Editing a helical minibinder against a Mucilaginibacter prolyl isomerase

The target, a peptidyl-prolyl cis-trans isomerase from Mucilaginibacter or possibly one domain of it: MKTLMLYCSFITLLLSACGKDSSDEYAAQQAELDEKVIQSYLTTNALDGRRDASGLYYVILKTGTGAFFNTSSTVNFNYTGKFVDNTTYYQGSVNTVVGNAEIKGWQIGLTKINKGGQIMLLIPSALAYGPQGKGTIPANKVLVHIIDIL

The starting binder, 84 residues long: NEEEEAGFSPKQQFMQQNLLEMMLQRQILREMMRRAKSANRRAALRQMLRQLMREMEEQEKQLLPTMNPEQREFFKKQMRKAMQ

Predicted structure:
């Protein structure tokens, strides 16, 4: 399982030295690329994903009970982080206030589920770690998170 | 998995899987460019495609020398299968 911890230098220097209009266009095209990667994943895996206006996709794998969470909720969950080839790169436990969650994809996605539920998030790179990446997660990476609410 | 069964190291497996995802992205970028109607959008997509192809070439350049002939044949077969 250490394969995913090996650092590969995919540092893509899409340095938009050309100004803000060029960087805005690249960001828009990256968001469209990410959405199409997500749509391809959903089709390939025969999953019925729902789209949030943010570009986040999600699949309710198991409905929980009670009220759905909001941005003020404190949530305990386990998650499995995968890339779109279904390779697992991380597993861990998280306690967070939804509105303060580490990535925007969680802030949005956790409002779609309730206690005891299980949700799959398909997270465009802009709602995850973006063009900078994090650790072994390369720049501009779509992530698949399977979240088990405790 | 097929990569582990073929005797690839964990680092080789990670690089191969990343390359396969980049091939999907290349296919998607080419389709997006075919449908693009504005010059600004086509220019951005062309630059993204060129950058992706440079990254793929660099990763292949690092990966292929680490493979024995049997591993290279398996890898080329995998890449052809992914293109279908």
């Amino acid at each position: 399982m250490k394969t995913l911890m090996l650092y590969c230098s995919f540092i893509t220097l899409l340095l938009s030295a050309c100004g803000k209009d060029s960087s805005d266009e690249y960001a828009a095209q990256q968001a469209e690329l990410d959405e199409k990667v997500i749509q391809s994943y959903l089709t390939t895996n025969a999953l019925d994903g729902r789209r949030d206006a943010s570009g986040l996709y999600y699949v309710i794998l198991k409905t929980g009970t009670g009220a759905f969470f909001n941005t003020s909720s404190t949530v305990n969950f386990n998650y499995t982080g995968k890339f779109v080839d279904n390779t697992t790169y991380y597993q861990g436990s998280v306690n967070t206030v939804v509105g303060n969650a580490e990535i925007k994809g969680w802030q949005i996605g956790l409002t779609k589920i309730n206690k005891g539920g299980q949700i799959m998030l398909l997270i465009p790179s802009a709602l995850a770690y973006g063009p900078q990446g994090k650790g072994t997660i390369p720049a501009n990476k779509v992530l698949v998170h399977i979240i088990d609410i405790l | 998995n097929e990569e582990e069964e073929a005797g690839f190291s964990p680092k080789q497996q990670f690089m191969q899987q990343n390359l396969l995802e980049m091939m999907l992205q290349r296919q998607i970028l080419r389709e997006m460019m075919r449908r693009a109607k504005s010059a600004n959008r086509r220019a951005a997509l062309r630059q993204m495609l060129r950058q992706l192809m440079r990254e793929m070439e660099e990763q292949e350049k690092q990966l292929l020398p680490t493979m024995n002939p049997e591993q290279r044949e398996f890898f080329k077969k995998q890449m052809r299968k992914a293109m279908q």

The site combines a helical stretch of the target, from Glu25 to Ser40, with loops carrying Phe83 to Thr87 and Thr136 to Val142. The binder's second helix spans both, with Asn18 and Glu21 meeting target Lys141, and Gln25, Ile28, Leu29 and Met32 gathered around target Leu33. Its third helix lies along target Glu25, Tyr26 and Gln29, and its Arg41 forms a salt bridge with target Glu32. All structures and binding effects described here are computed, not measured. Each trial edits the best design so far, called the parent sequence.

In the first trial, valine in place of Gln16 and threonine in place of Gln59 strengthen the predicted association with the target. Neither position touches the target steadily before or after, so the contacts do not explain the gain. Both edits are carried forward.

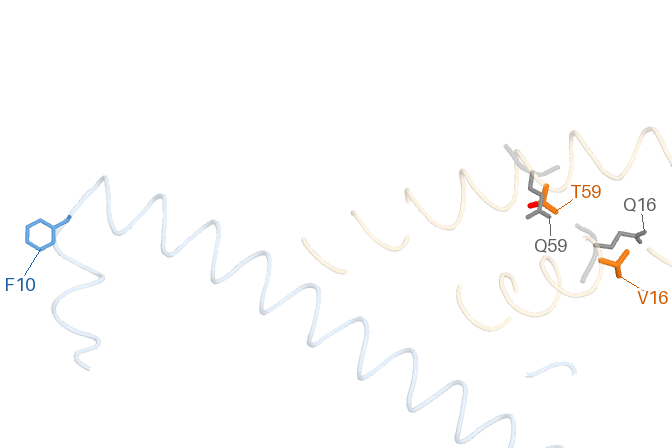
Valine replacing Gln16 and threonine replacing Gln59, with old side chains in gray, new ones in orange and the target, here Phe10, in blue. Here and below, any dashes link polar atoms that lie close in one sampled model; the text counts only contacts that most of the models share.

With arginine in place of both Glu21 and Met32, and phenylalanine in place of Gln47, computed binding is far weaker. The parent's Glu21 pairs with target Lys141, Met32 rests against Leu33 and Lys36, and Gln47 lies on Tyr26. Both arginines bring positive charge near target lysines, a plausible cost, but the variant has no reliable pose in which to check this.

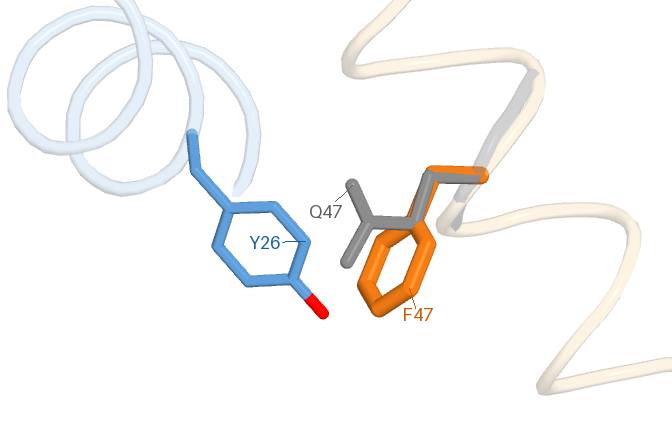
Phenylalanine replacing Gln47 beside target Tyr26, with the variant laid onto the parent's pose.

Swap in asparagine for Gln47 alone and the design ends up a weaker predicted binder. The amide is kept on a side chain one methylene shorter, and it still meets target Tyr26. It may fit the ring less comfortably, though the contacts reveal no clear cause.

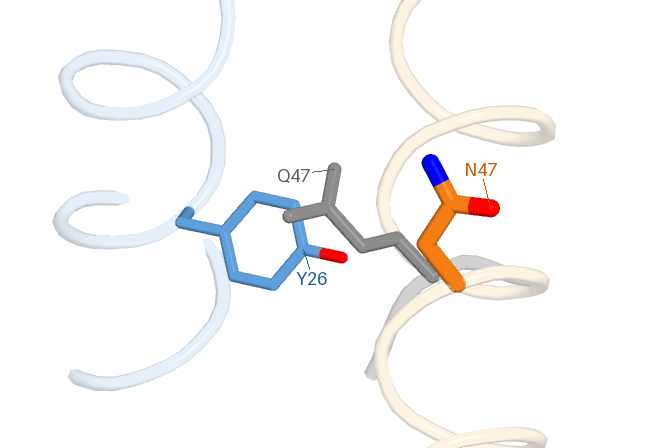
Asparagine replacing Gln47 at target Tyr26, with the parent laid onto the new pose.

The variant with histidine in place of Gln17, glutamine in place of Leu45 and phenylalanine in place of Met48 is expected to bind far less strongly than the parent sequence. His17 hydrogen-bonds to target Asp85, whereas Gln17 bonds to Thr87. Gln45 only grazes target Gln29, where the leucine sits firmly, and Phe48 trades Gln29 for Leu33. Binder Leu29, Arg41 and Gln47 also lose packing, suggesting a poorer fit along the target helix.

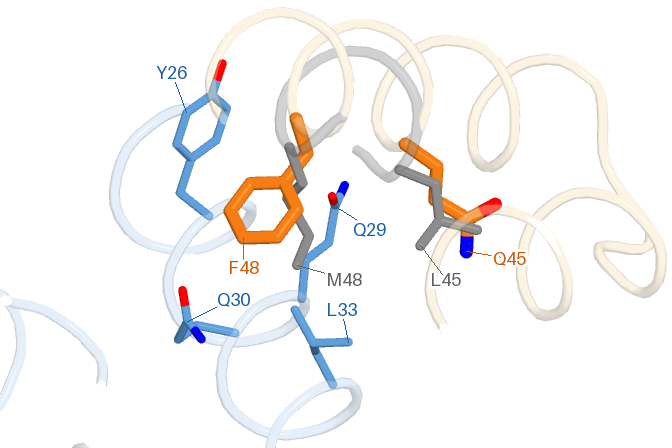
Phenylalanine replacing Met48 and glutamine replacing Leu45 near target Tyr26, Gln29, Gln30 and Leu33, with the parent laid onto the new pose.

With tyrosine in place of Phe14, phenylalanine in place of Ile28 and glutamate in place of Ala44, modelled binding falls far short of the parent's, and no trustworthy pose emerges. In the parent, Phe14 touches target Phe83, Ile28 nestles among Leu33, Lys36 and Val37, and Ala44 faces Glu25. Crowding at 28 and charge repulsion at 44 are both reasonable suspects.

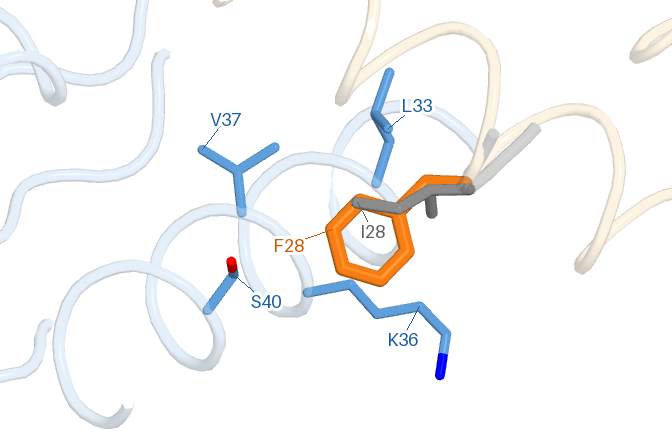
Phenylalanine replacing Ile28 near target Leu33, Lys36, Val37 and Ser40, with the variant laid onto the parent's pose.

Relative to the parent sequence, alanine in place of Glu5, histidine in place of Asn18 and leucine in place of Gln25 greatly weaken the predicted association. Glu5 has no lasting contact to lose, but Asn18 hydrogen-bonds to target Lys141 and Gln25 lies against Leu33. The variant cannot be placed with confidence, so the cause stays open.

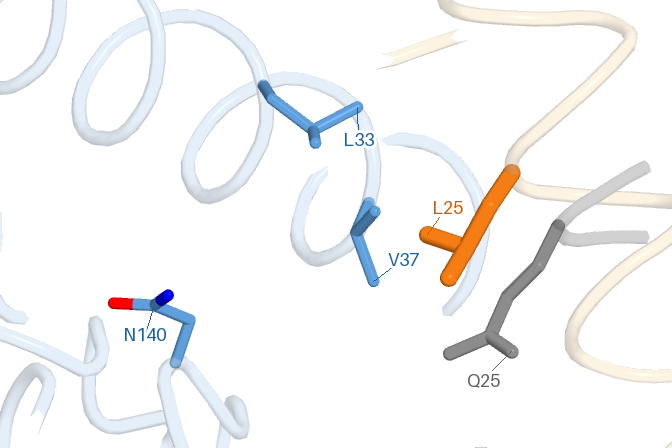
Leucine replacing Gln25, with target Leu33, Val37 and Asn140.

For arginine in place of Glu21, this time alone, the calculation gives much weaker binding. The arginine keeps contact with target Val84 and finds a salt bridge to Asp85, but it puts a positive charge beside Lys141, the glutamate's former partner. Binder Asn18 loses its hydrogen bond to that lysine, and Phe14 and Gln17 lose packing on the loop. The new ion pair apparently cannot pay for the repulsion and disruption.

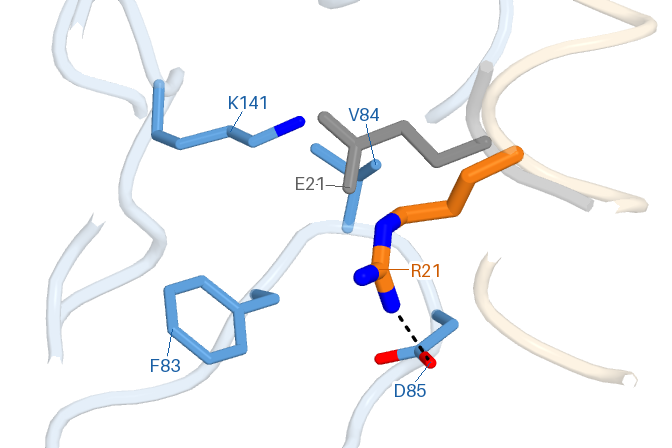
Arginine replacing Glu21 among target Phe83, Val84, Asp85 and Lys141.

Put alanine in place of Gln17 and the design becomes a stronger predicted binder. The glutamine leans on target Asp85 and hydrogen-bonds to Thr87, while the alanine simply rests on Thr87. Further along, binder Leu24 now reaches target Ser40, although Glu3 comes near the like-charged Asp85. A methyl group may let the helix settle against the loop, outweighing the lost hydrogen bond. Ala17 joins the parent sequence.

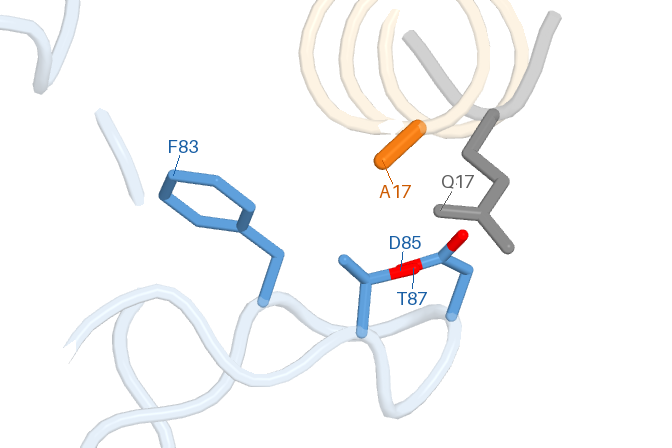
Alanine replacing Gln17 beside target Phe83, Asp85 and Thr87.

A variant carrying glutamate in place of Ile28 and leucine in place of both Arg41 and Gln51 is predicted to bind far less strongly, and it lacks a dependable pose. Gln51 has no steady partner, but the other edits put a charge against target Leu33 and Val37 and remove the salt bridge to Glu32. Either could be costly.

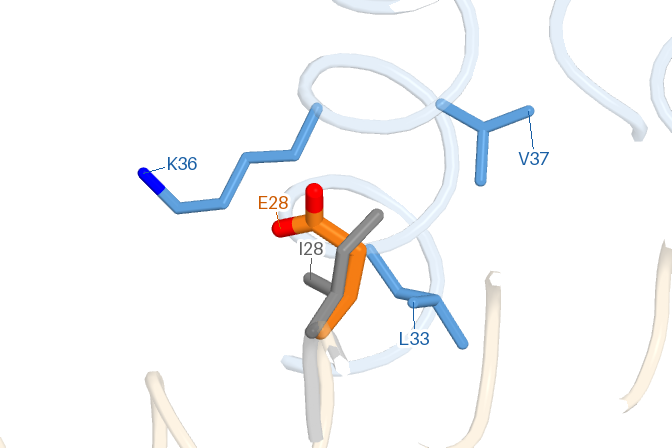
Glutamate replacing Ile28 near target Leu33, Lys36 and Val37, with the variant laid onto the parent's pose.

With aspartate in place of Ala17, computed binding badly trails the parent's. The contact with target Thr87 gives way to one with Asp85, bringing carboxylate up to carboxylate. Repulsion is the likely explanation, and a new hydrogen bond from binder Arg41 to target Gln29 does not make up the loss.

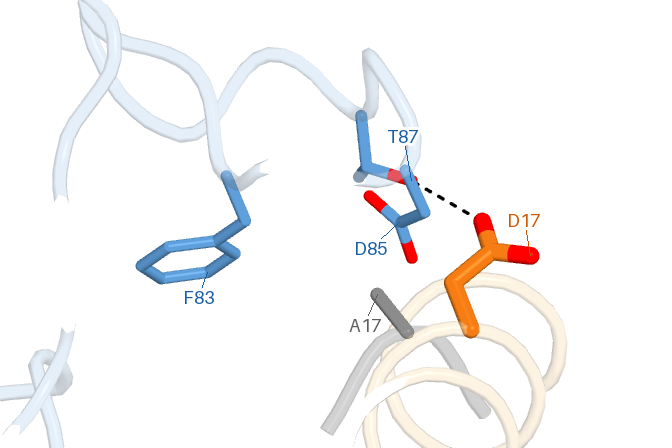
Aspartate replacing Ala17, with target Phe83, Asp85 and Thr87.

Arginine in place of Gln51 leaves the predicted association essentially unaltered. Where the glutamine has no steady contact, the longer arginine just brushes target Tyr26 and Asn140, and binder Asn1 picks up a hydrogen bond to target Thr87. These seem too peripheral to matter, and the edit is not kept.

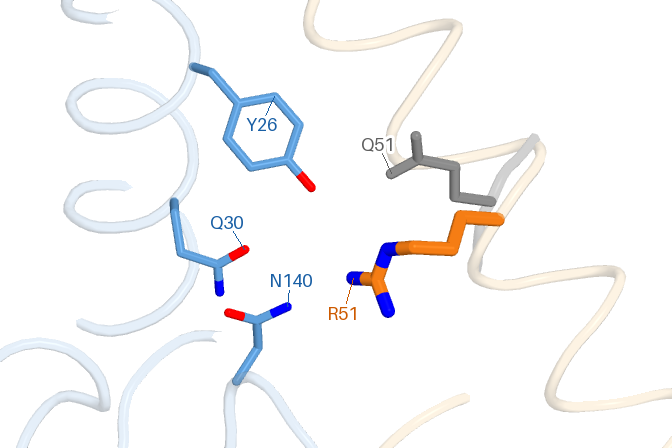
Arginine replacing Gln51 near target Tyr26, Gln30 and Asn140.

Arginine in place of Met32, serine in place of Asn40 and alanine in place of Leu45 give far weaker computed binding, with no convincing pose. Asn40 scarcely reaches target Glu25, so suspicion falls on losing the methionine against Glu32, Leu33 and Lys36, or the leucine against Gln29. Arg32 has appeared in two poor variants, but never alone.

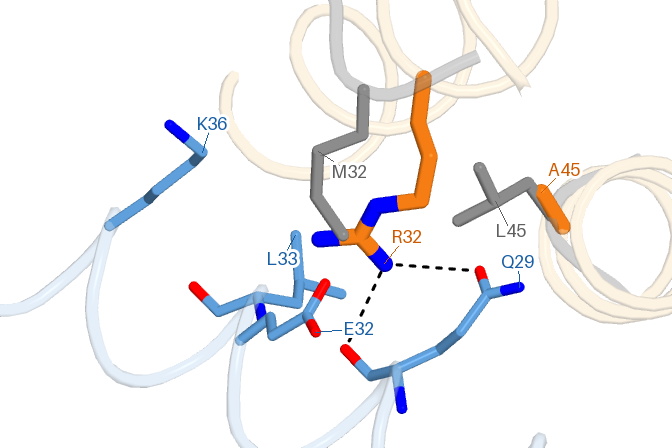
Arginine replacing Met32 and alanine replacing Leu45, with target Gln29, Glu32, Leu33 and Lys36.

Swap in lysine for Gln13, threonine for Phe14 and isoleucine for Asn18, and the result is a stronger predicted binder. Lys13 only skims target Thr87, and Thr14 sits on Phe83, whereas this parent's Phe14 lies on Tyr89. Ile18 gives up the hydrogen bond to target Lys141 and settles on Phe83 and Pro138, a natural setting for a branched hydrocarbon.

Binder Glu21 loses its salt bridge to Lys141, but Met22 now lies against that lysine, and Gln25 hydrogen-bonds to it and to the backbone of target Asn140. Better nonpolar packing is a plausible source of the gain, though no single edit can be credited. All three are carried forward.

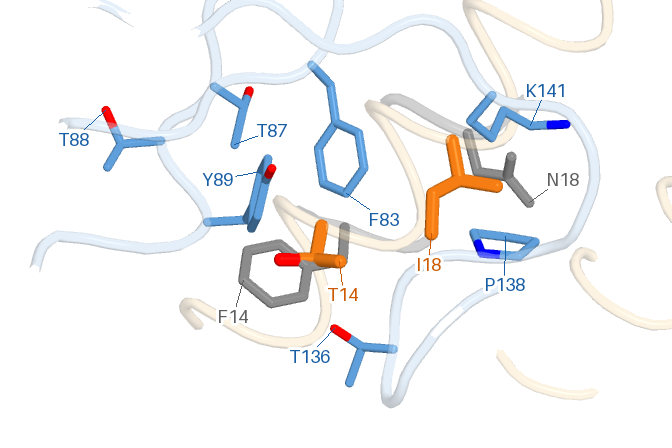
Isoleucine replacing Asn18 and threonine replacing Phe14, with target residues including Phe83, Tyr89, Pro138 and Lys141.

The variant with glutamine in place of Ala44 and alanine in place of Gln47 is expected to bind about as strongly as the parent sequence. Gln44 hydrogen-bonds to target Glu25 and Gln29 but gives up the alanine's contact with Tyr26, and position 47 has no steady partner in either design. The new bonds may only repay the water they displace. Neither edit is kept.

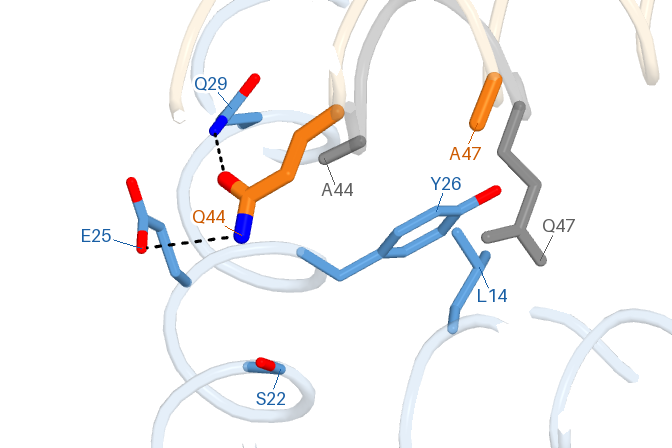
Glutamine replacing Ala44 and alanine replacing Gln47, near target Glu25, Tyr26 and Gln29.

With arginine in place of Glu5, lysine in place of Asn40 and valine in place of Leu52, modelled binding roughly matches the parent's. Positions 5 and 52 stay clear of the target. Lys40 goes beyond the asparagine's faint touch on target Glu25 and forms a salt bridge with Asp21, while binder Gln25 loses its hydrogen bond to target Lys141. These effects may cancel, or both be small, and the parent stands.

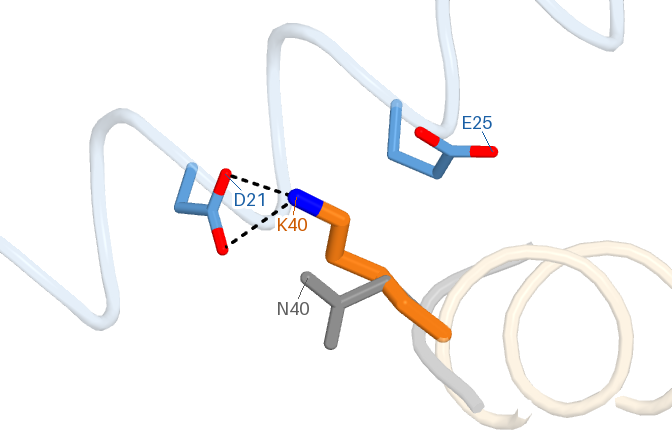
Lysine replacing Asn40, with target Asp21 and Glu25.

Relative to the parent sequence, tyrosine in place of Ala17 and histidine in place of Met48 sharply weaken the predicted association. Tyr17 adds target Asp85 to the alanine's contacts with Phe83 and Thr87, and His48 hydrogen-bonds to Gln29 and Gln30, where the methionine only packs. Yet binder Ile18 loses target Phe83, Gln25 loses its bond to Lys141, and Met32 loses Leu33. The rings may gain local contacts by pushing the rest of the interface out of register.

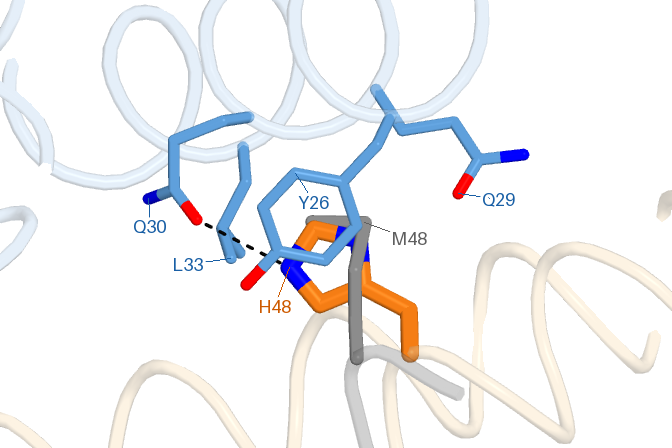
Histidine replacing Met48 among target Tyr26, Gln29, Gln30 and Leu33.

For glutamine in place of Lys13, aspartate in place of Ile18 and glutamate in place of Gln25, computed binding is weaker. Position 13 still only skims the target. Asp18 makes a salt bridge with target Lys141 but leaves Phe83, and binder Met22 slips off the lysine. Glu25 loses the glutamine's hydrogen bonds and sits near target Asp34. Unlike an amide, its carboxylate cannot donate a hydrogen bond, and again a new ion pair seems a poor trade.

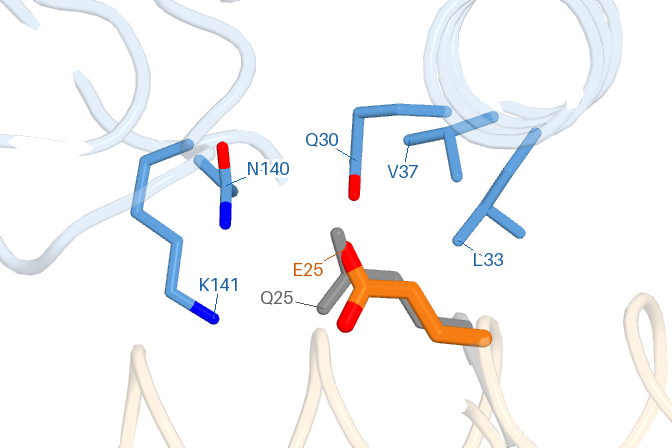
Glutamate replacing Gln25, with target Gln30, Leu33, Val37, Asn140 and Lys141.

Put lysine in place of Asn40 by itself and the design is predicted to bind much like the parent sequence. The lysine lies against target Asp21 and Glu25, this time without a salt bridge. Extra contact at this edge appears to be worth little, and Asn40 stays.

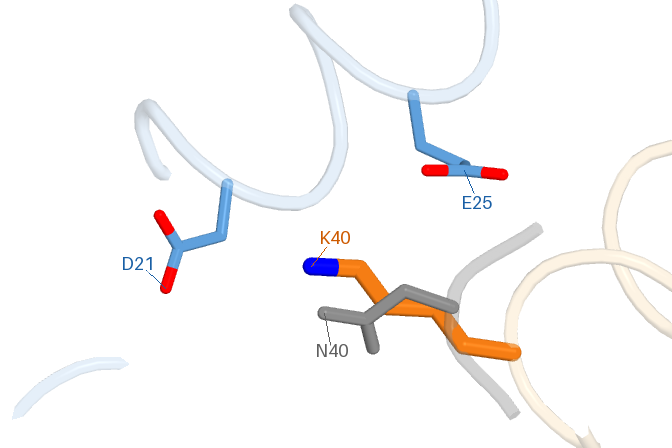
The lone edit of Asn40 to lysine, beside target Asp21 and Glu25.

A variant with glycine in place of Met83 is expected to bind about as strongly as the parent. Neither residue holds any contact from this position near the binder's end. Binder Arg35 comes close to the like-charged target Lys36 without evident cost, and the edit is not kept.

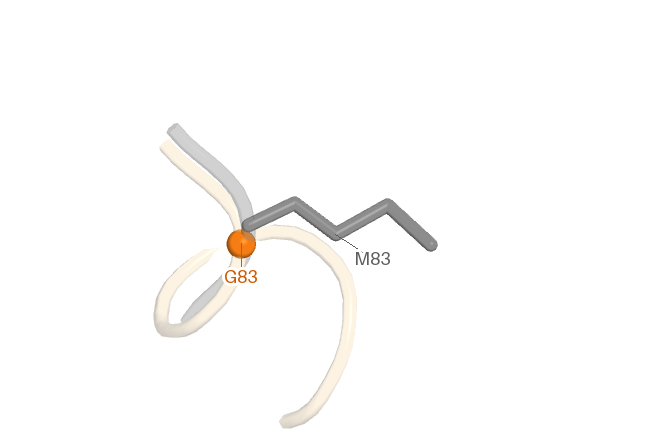
Glycine replacing Met83, with no target residue close enough to be drawn.

The best design overall comes from the thirteenth trial and carries Lys13, Thr14, Val16, Ala17, Ile18 and Thr59. Its predicted binding is far stronger than that of the start, and its interface is modelled with confidence.

The final sequence: NEEEEAGFSPKQKTMVAILLEMMLQRQILREMMRRAKSANRRAALRQMLRQLMREMEETEKQLLPTMNPEQREFFKKQMRKAMQ

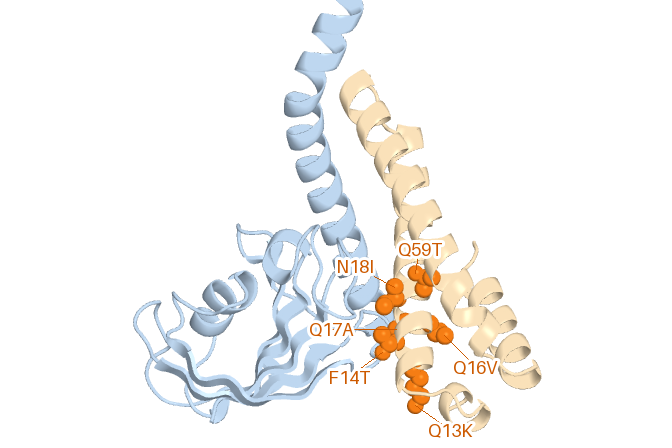
The final complex, with the target pale blue, the binder pale orange and side chains that differ from the start as orange spheres.

Against the target's loops, the predictions favor a small, uncharged residue at binder position 17, with alanine preferred to glutamine and aspartate. They favor threonine at 14 and isoleucine at 18, introduced together, over target Phe83 and Pro138. Glutamate suits 21, beside target Val84 and Lys141 and bonded to the Val142 backbone, while glutamine at 25 offers an amide to Asn140 and Lys141.

Along the target helix, the favored design keeps nonpolar Ile28, Leu29 and Met32 around target Leu33, Leu45 and Met48 on Gln29, and Arg41 paired with Glu32. This evidence is less direct, since these residues were changed only alongside others or, for Leu29, not at all. Positions 40, 51 and 83 tolerate the edits tried, whereas asparagine at 47 does not help and instead lowers predicted binding.

The clearest things to avoid are a positive charge at 21, next to target Lys141, and a negative one at 17, next to Asp85. Rings at 17 and 48 are also suspect, though never tried alone. On this target, the predictions favor close packing over an added hydrogen bond or salt bridge that disturbs it.